# Editing an antibody Fv against a Sel1 repeat protein

The target is a Sel1 repeat family protein from Pseudomonadota, possibly a single domain of it. The site considered here is largely helical and lies mainly toward the C-terminal end.

Target: MLENLHSNPNNLTKLETLTNEGNADVAYMLGWCYFKGERLPKDFDKSMAWLEKAKTLGDDRAEELMVYCRFLQIAELSKKYE

Starting Fv: VH: EVKLVESGGGLVQPGGSLSLSCAASGFTFSLYVLTWVRQPPGKALEWLALILNVFQGETTEYSASVKGRFTISRDNSQSILYLQMNALRAEDSATYYCTRGDLDTLNPDYWGQGTTLTVSS VL: DIQMTQSPASLSVSVGETVTITCRATKNIPGLIAWYQQKQGRSPQLLVYADDDLEDGVPSRFSGSGSGTQFSLRINSLQSEDFGNYYCQHLAATTFTFGGGTKLEIK

Structure prediction before any mutation:
């Protein structure tokens, strides 16, 4: 399922359904995929949204990655002034 | 070319103080996160402190080993990073490195050559 | 606090061999492991970041992997310039933690 996310939107929809059913690990995994650009296009805004959901569902890792993600969003803004 | 040059190391007695500086060139200094990392002779690397860039409010973070004793600061007009070290102990003896955090990853992508601090009576 | 335990502490190997260096976290972490090479008398140099992303200019014989509590650096077909010390690094929020290091020596 994870290996086909970028080429098969039905797999992404299946994973999204699992998070709506309360699966914190899947929410975290989607947040990670958007953070890294693995299987999904890199997108810090989408990453933050999924990590916030993972945190709400009880994932222990999500907050640490969210802080880093927010940090890198600000660093991207800094690049405009380089 | 990016350059980081540490200075100010030396010999200090326990309980003493010392200020390190790091002169930076070749990049827009105020836009980068900067850190200090040390390495005791023959031992592992240890991160000490960081200071955020101008858009992040230049806030600071410290490792537990130095919090309350060390102060990181920056002078963006002169492109100099500082580390004020107080209440020095023998275990603070090390080579101290100034680093630049990569804009995309924060990981130290450029390191100075280091300056050596020895704390002994 | 998260600690990073690096293994092995040292390796003695020959040019052309393949090695794997491992870094273990004391609890499950998001990753964000970086790997550094430090040659004697030199400053560290970033090799790998974010677990498996190669820094520009680093040869493709280096690769990172791992998840959860265990992360690895693999070096295929060792070259003479690869001998030195290797450190993993975890970035947690705005704090960094280095592993204890691995000394890679020529046999």
């Amino acid at each position: 399922m994870l290996e086909n996310l970028h080429s098969n939107p039905n797999n992404l929809t299946k994973l999204e359904t699992l998070t709506n059913e309360g699966n914190a690990d899947v929410a975290y995994m989607l947040g990670w995929c958007y953070f890294k650009g693995e299987r999904l296009p890199k997108d810090f805004d989408k990453s933050m949204a999924w990590l916030e959901k993972a945190k709400t569902l009880g994932d222990d890792r999500a907050e640490e990655l969210m802080v880093y993600c927010r940090f890198l969003q600000i660093a991207e803004l800094s690049k405009k002034y380089e | 070319e990016v350059k980081l040059v540490e200075s100010g190391g030396g010999l200090v007695q326990p309980g003493g103080s010392l200020s390190l500086s790091c002169a930076a060139s070749g990049f827009t200094f105020s836009l980068y996160v900067l850190t200090w990392v040390r390495q005791p002779p023959g031992k592992a690397l240890e991160w000490l402190a960081l200071i955020l860039n101008v858009f992040q409010g230049e806030t600071t973070e410290y490792s537990a080993s130095v919090k309350g004793r060390f102060t990181i600061s920056r002078d963006n007009s002169q492109s100099i990073l500082y580390l004020q070290m107080n209440a020095l102990r023998a275990e603070d003896s090390a080579t101290y490195y100034c680093t630049r955090g990569d804009l995309d990853t924060l990981n130290p992508d450029y390191w100075g050559q280091g300056t050596t601090l020895t704390v002994s009576s | 606090d998260i600690q990073m335990t690096q293994s092995p502490a040292s390796l003695s190997v020959s040019v052309g061999e393949t090695v794997t260096i491992t870094c273990r976290a004391t609890k499950n972490i998001p990753g964000l492991i970086a790997w550094y090479q430090q040659k004697q008398g030199r400053s560290p140099q970033l090799l790998v970041y974010a677990d498996d992303d190669l820094e520009d200019g680093v040869p493709s014989r280096f690769s990172g992997s791992g998840s959860g509590t265990q992360f690895s650096l693999r070096i295929n077909s060792l070259q003479s310039e690869d001998f030195g010390n290797y450190y993993c690094q975890h970035l947690a929020a705005t704090t960094f933690t280095f592993g204890g290091g691995t000394k890679l020596e020529i046999k």

Structures and binding outcomes alike are computed predictions, and none has been measured. H: and L: mark the binder's heavy and light chains, each numbered sequentially, and residues without a prefix belong to the target. Each variant is compared with the parent, the best design up to that point.

## 1. L:D52T + L:D53Y

Two neighboring aspartates in CDR-L2 become neutral residues. The starting Fv has no reliable placement on the target, so their partners are unknown. The variant is a poorer predicted binder. Its placement is also uncertain, leaving no contacts to explain the result.

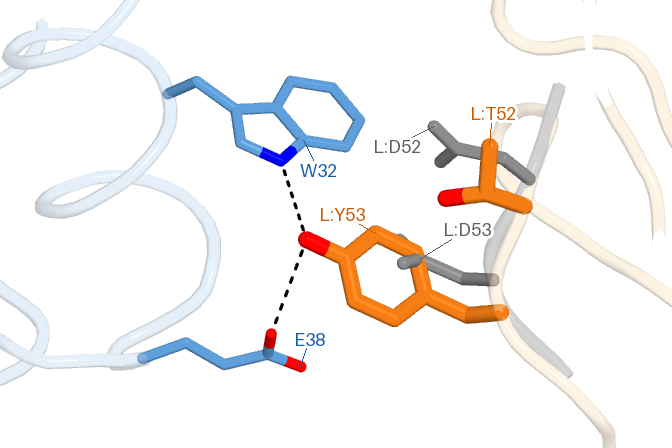
L:D52T + L:D53Y near Trp32 and Glu38, with the old binder laid onto the new pose, old side chains gray, new ones orange and target residues blue. Only one of the repeated predictions is pictured each time, with dashes for its possible hydrogen bonds; the text follows the consensus of the predictions, so the two can differ.

## 2. L:L32P + L:L91F

Leucines in CDR-L1 and CDR-L3, neither with known partners, become a rigid proline and a larger phenylalanine. Together the edits are expected to hurt. No dependable pose emerges, and their effects cannot be separated.

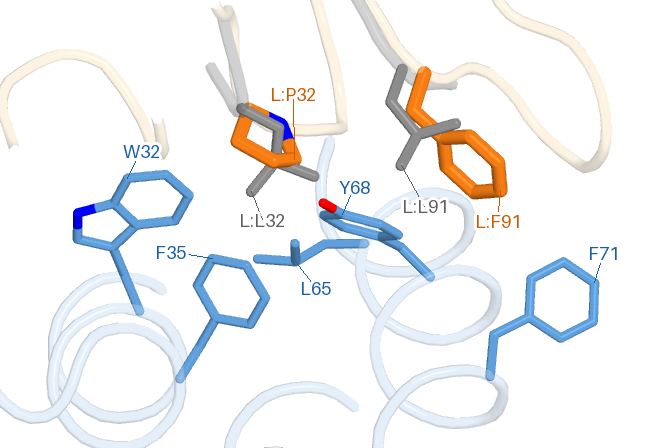
L:L32P + L:L91F with Trp32, Phe35, Leu65, Tyr68 and Phe71.

## 3. H:L106Y + L:A50D

An aromatic ring enters CDR-H3 and a negative charge enters CDR-L2, at positions whose contacts are undefined. The result is a poorer predicted binder. The complex stays unresolved, so the cause is unknown.

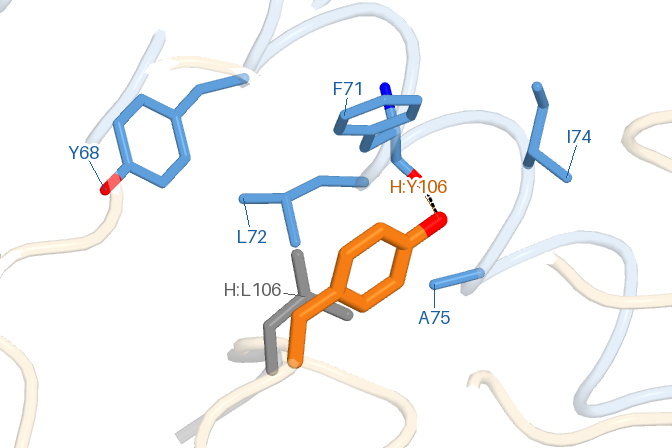
H:L106Y with Tyr68, Phe71, Leu72, Ile74 and Ala75.

## 4. L:P30K

L:Pro30 in CDR-L1, also without assigned contacts, becomes lysine. This is expected to hurt. The variant has no trustworthy pose, though losing proline's restraint on the loop is one possible cause.

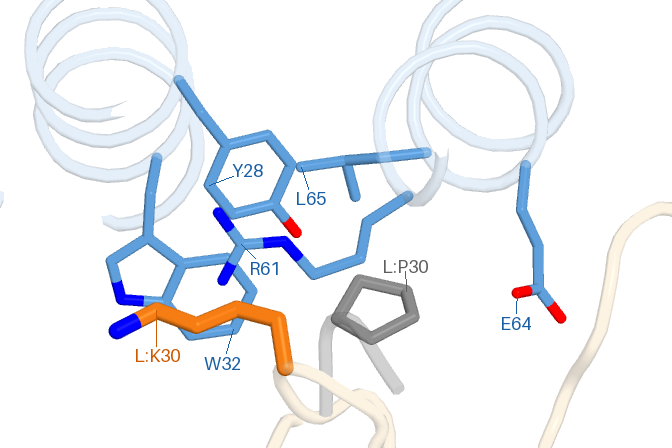
L:P30K with Tyr28, Trp32, Arg61, Glu64 and Leu65.

## 5. H:L106P

H:Leu106 in CDR-H3, whose partners remain undefined, becomes proline. In this background the edit gives a poorer predicted binder. No contacts can be read to say why, and the starting Fv remains the parent.

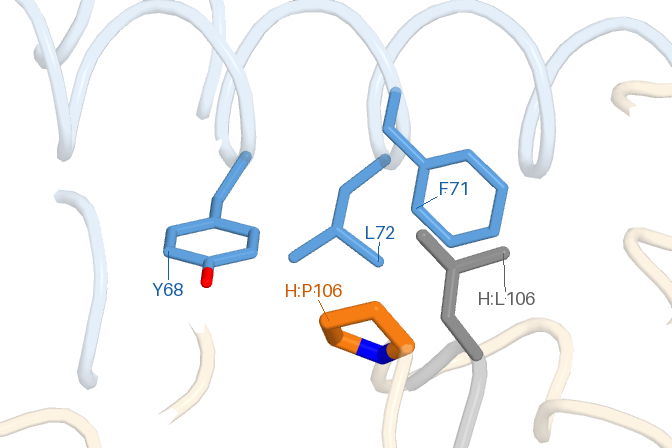
H:L106P with Tyr68, Phe71 and Leu72.

## 6. H:D102S

H:Asp102 in CDR-H3, with no established partner, becomes a small, neutral serine. The variant is a better predicted binder and becomes the parent.

The Fv now has a readable pose, yet the serine makes no persistent contact with the target. The benefit is probably indirect: removing a charge close to H:Asp104 may help the loop settle against the target.

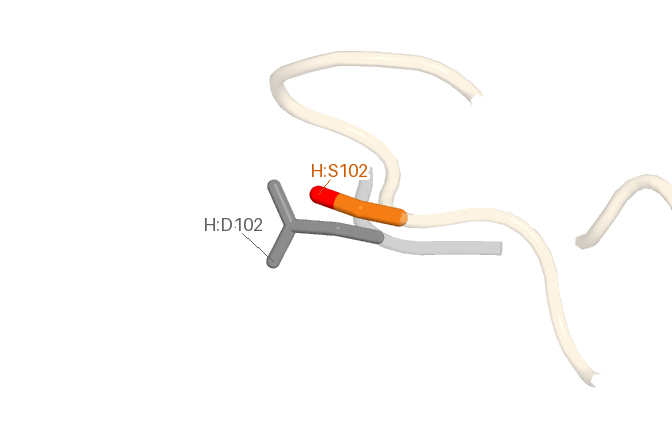
H:D102S, with no target residue close enough to be drawn.

## 7. H:D104Y

Tyrosine replaces H:Asp104 in CDR-H3, which forms a salt bridge with Lys79 but also lies near the like-charged Glu76. The edit is expected to hurt. The pose becomes unreliable, suggesting that a bulky ring is a poor substitute for a compact polar partner of Lys79, even though it removes the repulsion.

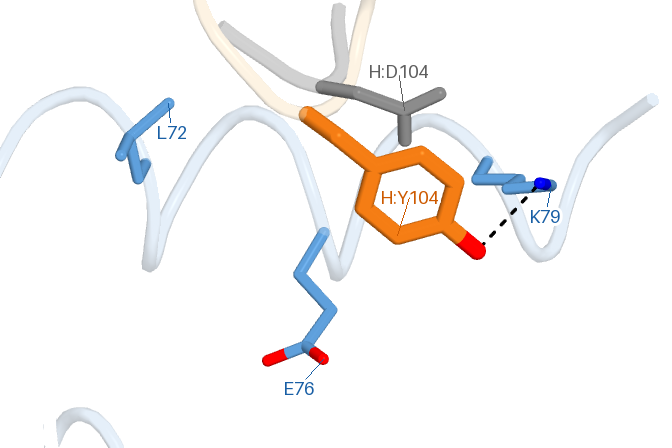
H:D104Y with Leu72, Glu76 and Lys79.

## 8. L:D52G + L:A92I

L:Asp52 in CDR-L2 pairs with Lys36 while sitting near the acidic Glu38, and L:Ala92 in CDR-L3 just grazes Glu64. Changing them to glycine and isoleucine yields a poorer predicted binder. The variant cannot be placed reliably. Crowding by isoleucine could be responsible, but this pair does not distinguish that from the loss of the aspartate.

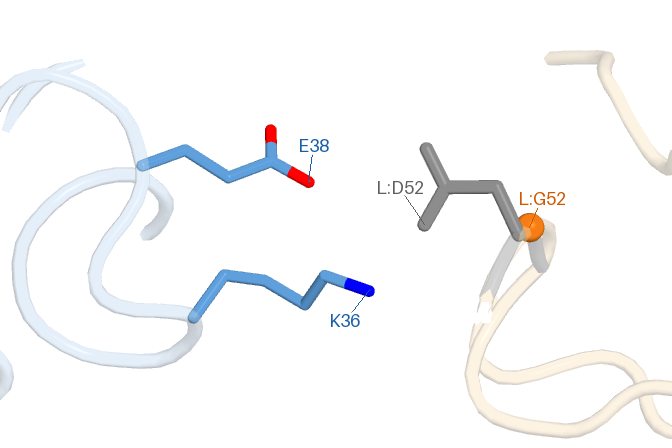
L:D52G with Lys36 and Glu38.

## 9. H:L52Y + L:N28Q

Both side chains grow: H:Leu52 in CDR-H2, which rests against Phe71, and L:Asn28 in CDR-L1, which lies against Arg61. The combination is expected to hurt. It leaves no dependable pose, and either enlargement might disturb the fit.

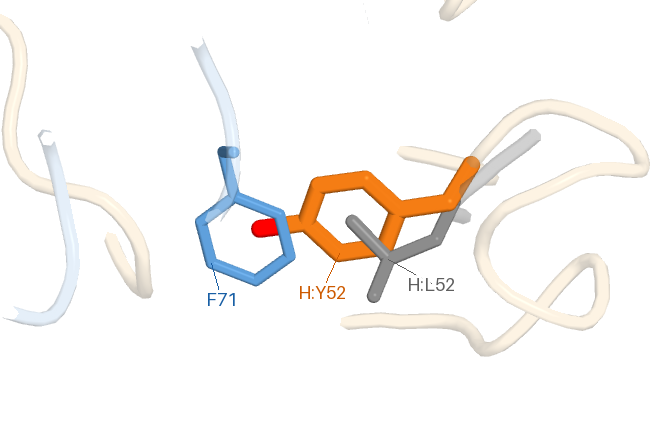
H:L52Y with Phe71.

## 10. H:L52R

The same leucine against Phe71 now becomes arginine, with no other edit. This is a far poorer predicted binder, and its placement is uncertain. A long, charged side chain probably suits this nonpolar contact badly. Together with the tyrosine variant, it suggests a preference for a medium-sized aliphatic residue.

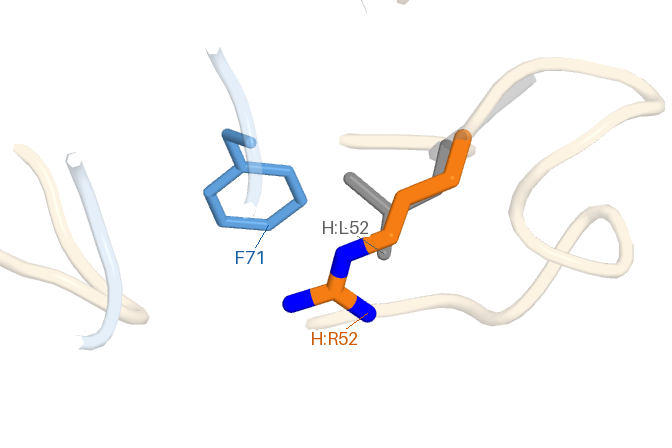
H:L52R with Phe71.

## 11. H:Q56H + H:L106P

Histidine replaces H:Gln56 in CDR-H2, which contacts Phe71 and Ile74, and proline replaces H:Leu106, which contacts Tyr68. The pair is expected to help, and both edits pass into the parent.

Histidine keeps the glutamine's partners, while proline meets Phe71 as well as Tyr68. Elsewhere, H:Val33 reaches Phe71, H:Phe55 reaches Ile74 and H:Leu103 reaches Ser78. Hydrogen bonds from the H:Thr105 backbone to Tyr68 and from L:His90 to Glu64 disappear, as does the contact of L:Thr94 with Phe71.

Broader packing along the helix may outweigh those losses. Proline alone was unfavorable in the starting Fv, so its effect may depend on H:Ser102 or H:His56, or the histidine may supply the gain.

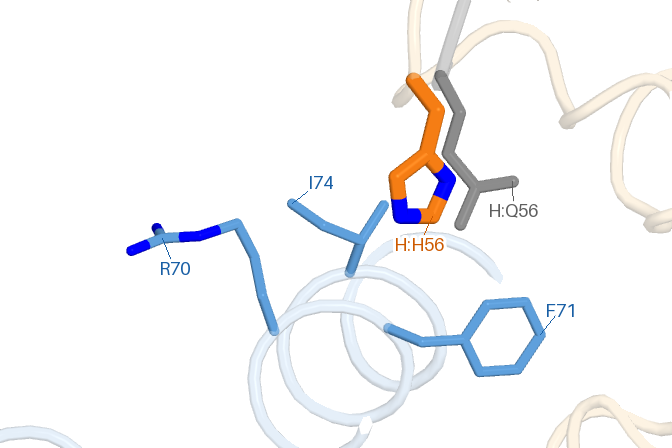
H:Q56H with Arg70, Phe71 and Ile74.

## 12. H:F55V + H:G101L

H:Phe55 in CDR-H2, which spans Ile74, Leu77, Ser78 and Tyr81, shrinks to valine. H:Gly101 in CDR-H3, which has no lasting target contact, grows to leucine. Predicted binding is essentially unchanged, and the parent stays.

Valine retains only Leu77, while leucine reaches Phe71. H:Pro106 gains Leu72, and L:Leu91 gains Val67 and a backbone hydrogen bond to Tyr68, but L:Pro30 leaves Arg61. Gains and losses plausibly cancel.

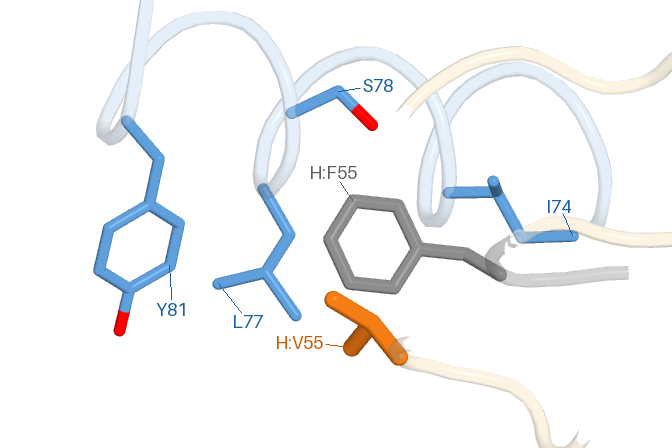
H:F55V with Ile74, Leu77, Ser78 and Tyr81.

## 13. H:S102W + L:L32V

H:Ser102, with no regular target partner, becomes tryptophan. L:Leu32, nestled among Trp32, Phe35, Leu65 and Tyr68, becomes valine. These edits are expected to hurt greatly. No reliable pose survives: tryptophan may crowd CDR-H3, valine may fall short of the aromatic cluster, or both.

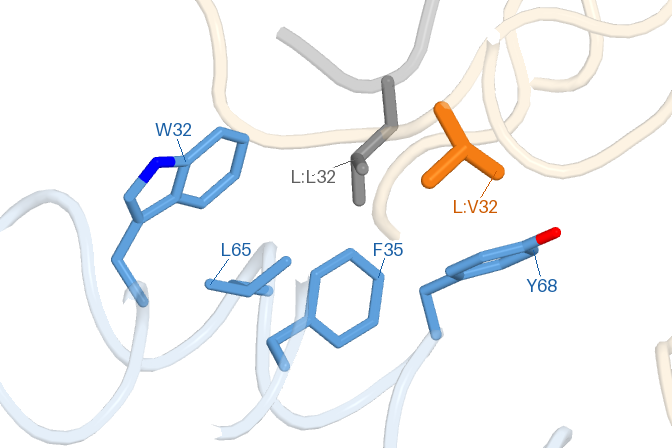
L:L32V with Trp32, Phe35, Leu65 and Tyr68.

## 14. L:A93L

L:Ala93 in CDR-L3, which only brushes Val67, becomes leucine. The variant is about level with the parent as a predicted binder and is not kept. Leucine lies against both Glu64 and Val67, so there appears to be room here, but the added contact brings no evident benefit.

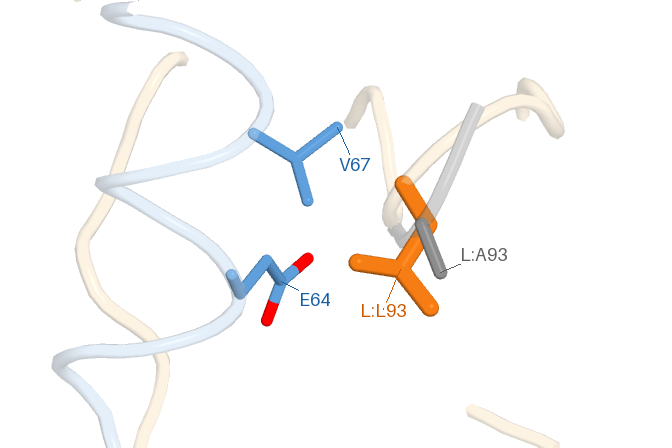
L:A93L with Glu64 and Val67.

## 15. H:H56I + H:S102W

Isoleucine replaces H:His56, which touches Phe71 and Ile74, and tryptophan again replaces the noncontacting H:Ser102. A much poorer predicted binder results, with no clear placement. Tryptophan is common to this variant and variant 13, which casts suspicion on bulk at H:102, although it is never tested alone.

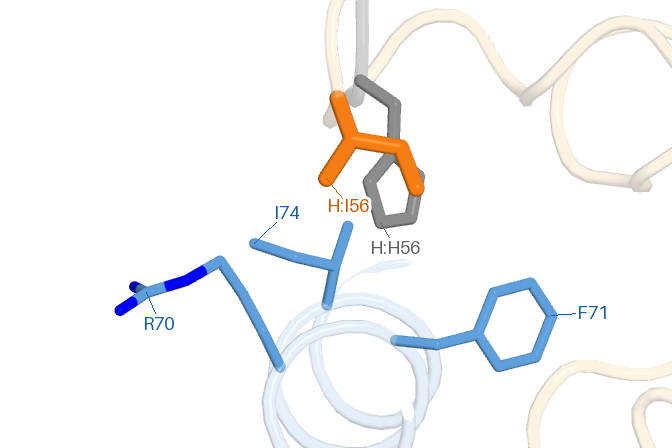
H:H56I with Arg70, Phe71 and Ile74, the variant laid onto the parent's pose.

## 16. H:L31D

H:Leu31 in CDR-H1 lies against Ser78, Tyr81 and Glu82 at the target's C-terminus. Changing it to aspartate is expected to hurt severely. The pose is no longer dependable, probably because the edit gives up nonpolar contact with Tyr81 and brings a negative charge close to Glu82.

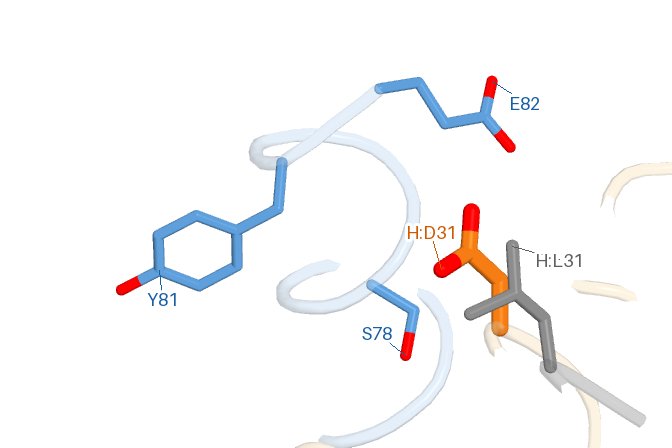
H:L31D with Ser78, Tyr81 and Glu82.

## 17. H:D104N + L:D52G

Both aspartates form salt bridges in the parent, H:Asp104 with Lys79 and L:Asp52 with Lys36. Replacing them with asparagine and glycine makes little difference to predicted binding, and neither edit is kept.

Asparagine hydrogen-bonds to Lys79, while glycine has no persistent partner. H:Tyr32 gains Glu82, L:Asp51 meets Lys36 but approaches the like-charged Glu38, and the L:Ala50 backbone loses its hydrogen bond to Lys36. Neither salt bridge seems essential, perhaps because other contacts compensate.

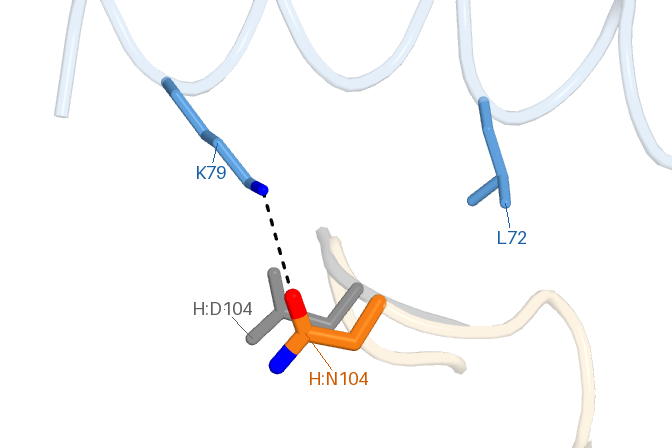
H:D104N with Leu72 and Lys79.

## 18. H:G101L + L:L91V

H:Gly101, still without a lasting contact, becomes leucine, and L:Leu91 in CDR-L3, which rests on Tyr68, becomes valine. The variant is a far better predicted binder and replaces the parent.

The new leucine meets Phe71, and the valine, though shorter than the residue it replaces, contacts Val67, Tyr68 and Phe71. H:Leu50 gains Phe71, H:Leu52 gains Ile74, and H:Asn53 hydrogen-bonds to the Ile74 backbone. Contacts of H:Val33 with Phe71, H:Phe55 with Ile74 and L:Leu32 with Leu65 are lost.

Adding bulk on one chain while trimming the other may let both close around Phe71. Neither edit is isolated, and H:G101L gave no net gain alongside H:F55V.

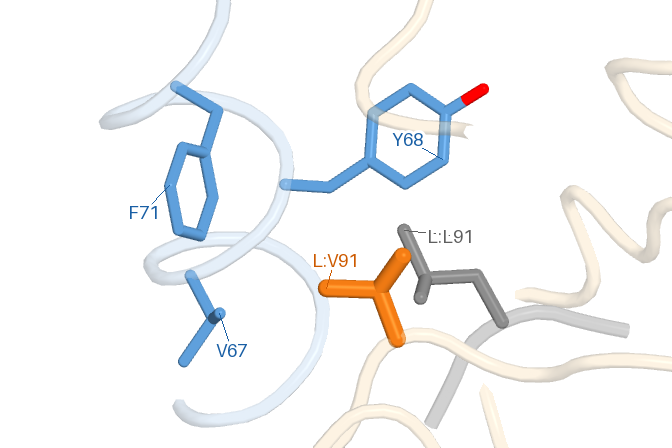
L:L91V with Val67, Tyr68 and Phe71.

## The final design

The best design overall is variant 18, carrying H:Q56H + H:G101L + H:D102S + H:L106P + L:L91V. It is a far better predicted binder than the starting Fv, although confidence in its modelled interface is only moderate.

Final Fv: VH: EVKLVESGGGLVQPGGSLSLSCAASGFTFSLYVLTWVRQPPGKALEWLALILNVFHGETTEYSASVKGRFTISRDNSQSILYLQMNALRAEDSATYYCTRLSLDTPNPDYWGQGTTLTVSS VL: DIQMTQSPASLSVSVGETVTITCRATKNIPGLIAWYQQKQGRSPQLLVYADDDLEDGVPSRFSGSGSGTQFSLRINSLQSEDFGNYYCQHVAATTFTFGGGTKLEIK

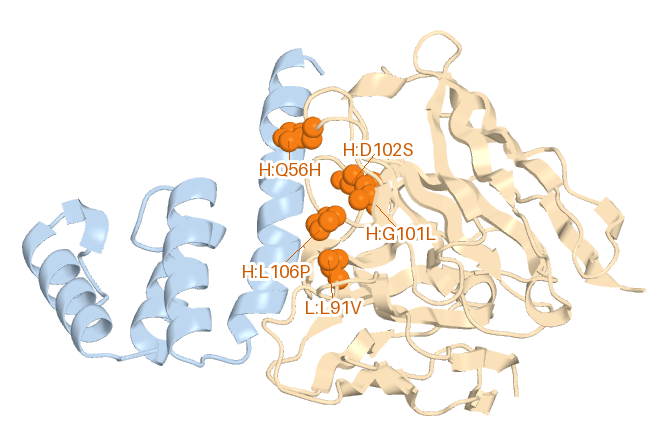
The whole final complex, with the target pale blue, the binder pale orange and side chains that differ from the start as orange spheres.

## What this target wants

The predictions favor a nonpolar core around Tyr68 and Phe71, made of aliphatic side chains that fit together. H:Leu50, H:Leu101, H:Pro106 and L:Val91 surround Phe71, joined by L:Phe96, while L:Leu32 meets Trp32, Phe35 and Tyr68. Farther along the helix, H:Leu52 and H:His56 cover Ile74, H:Phe55 covers Leu77 and Tyr81, and H:Leu31 and H:Leu103 lie against the C-terminal end.

Polar groups complete the modelled interface: H:Asn53 bonds to Ser78 and the Ile74 backbone, H:Thr105 to Tyr68, and L:Lys27 to Glu64 and the Asp60 backbone. These positions were not varied. Opposite Lys79, a compact polar residue at H:104 appears sufficient, and at H:102 a small, neutral one is favored.

The clearest things to avoid are aspartate at H:31 and arginine at H:52, followed by tyrosine at H:104 and, less certainly, tryptophan at H:102. Extra bulk is not rewarded for its own sake, and the predictions favor judging each side chain together with its neighbors.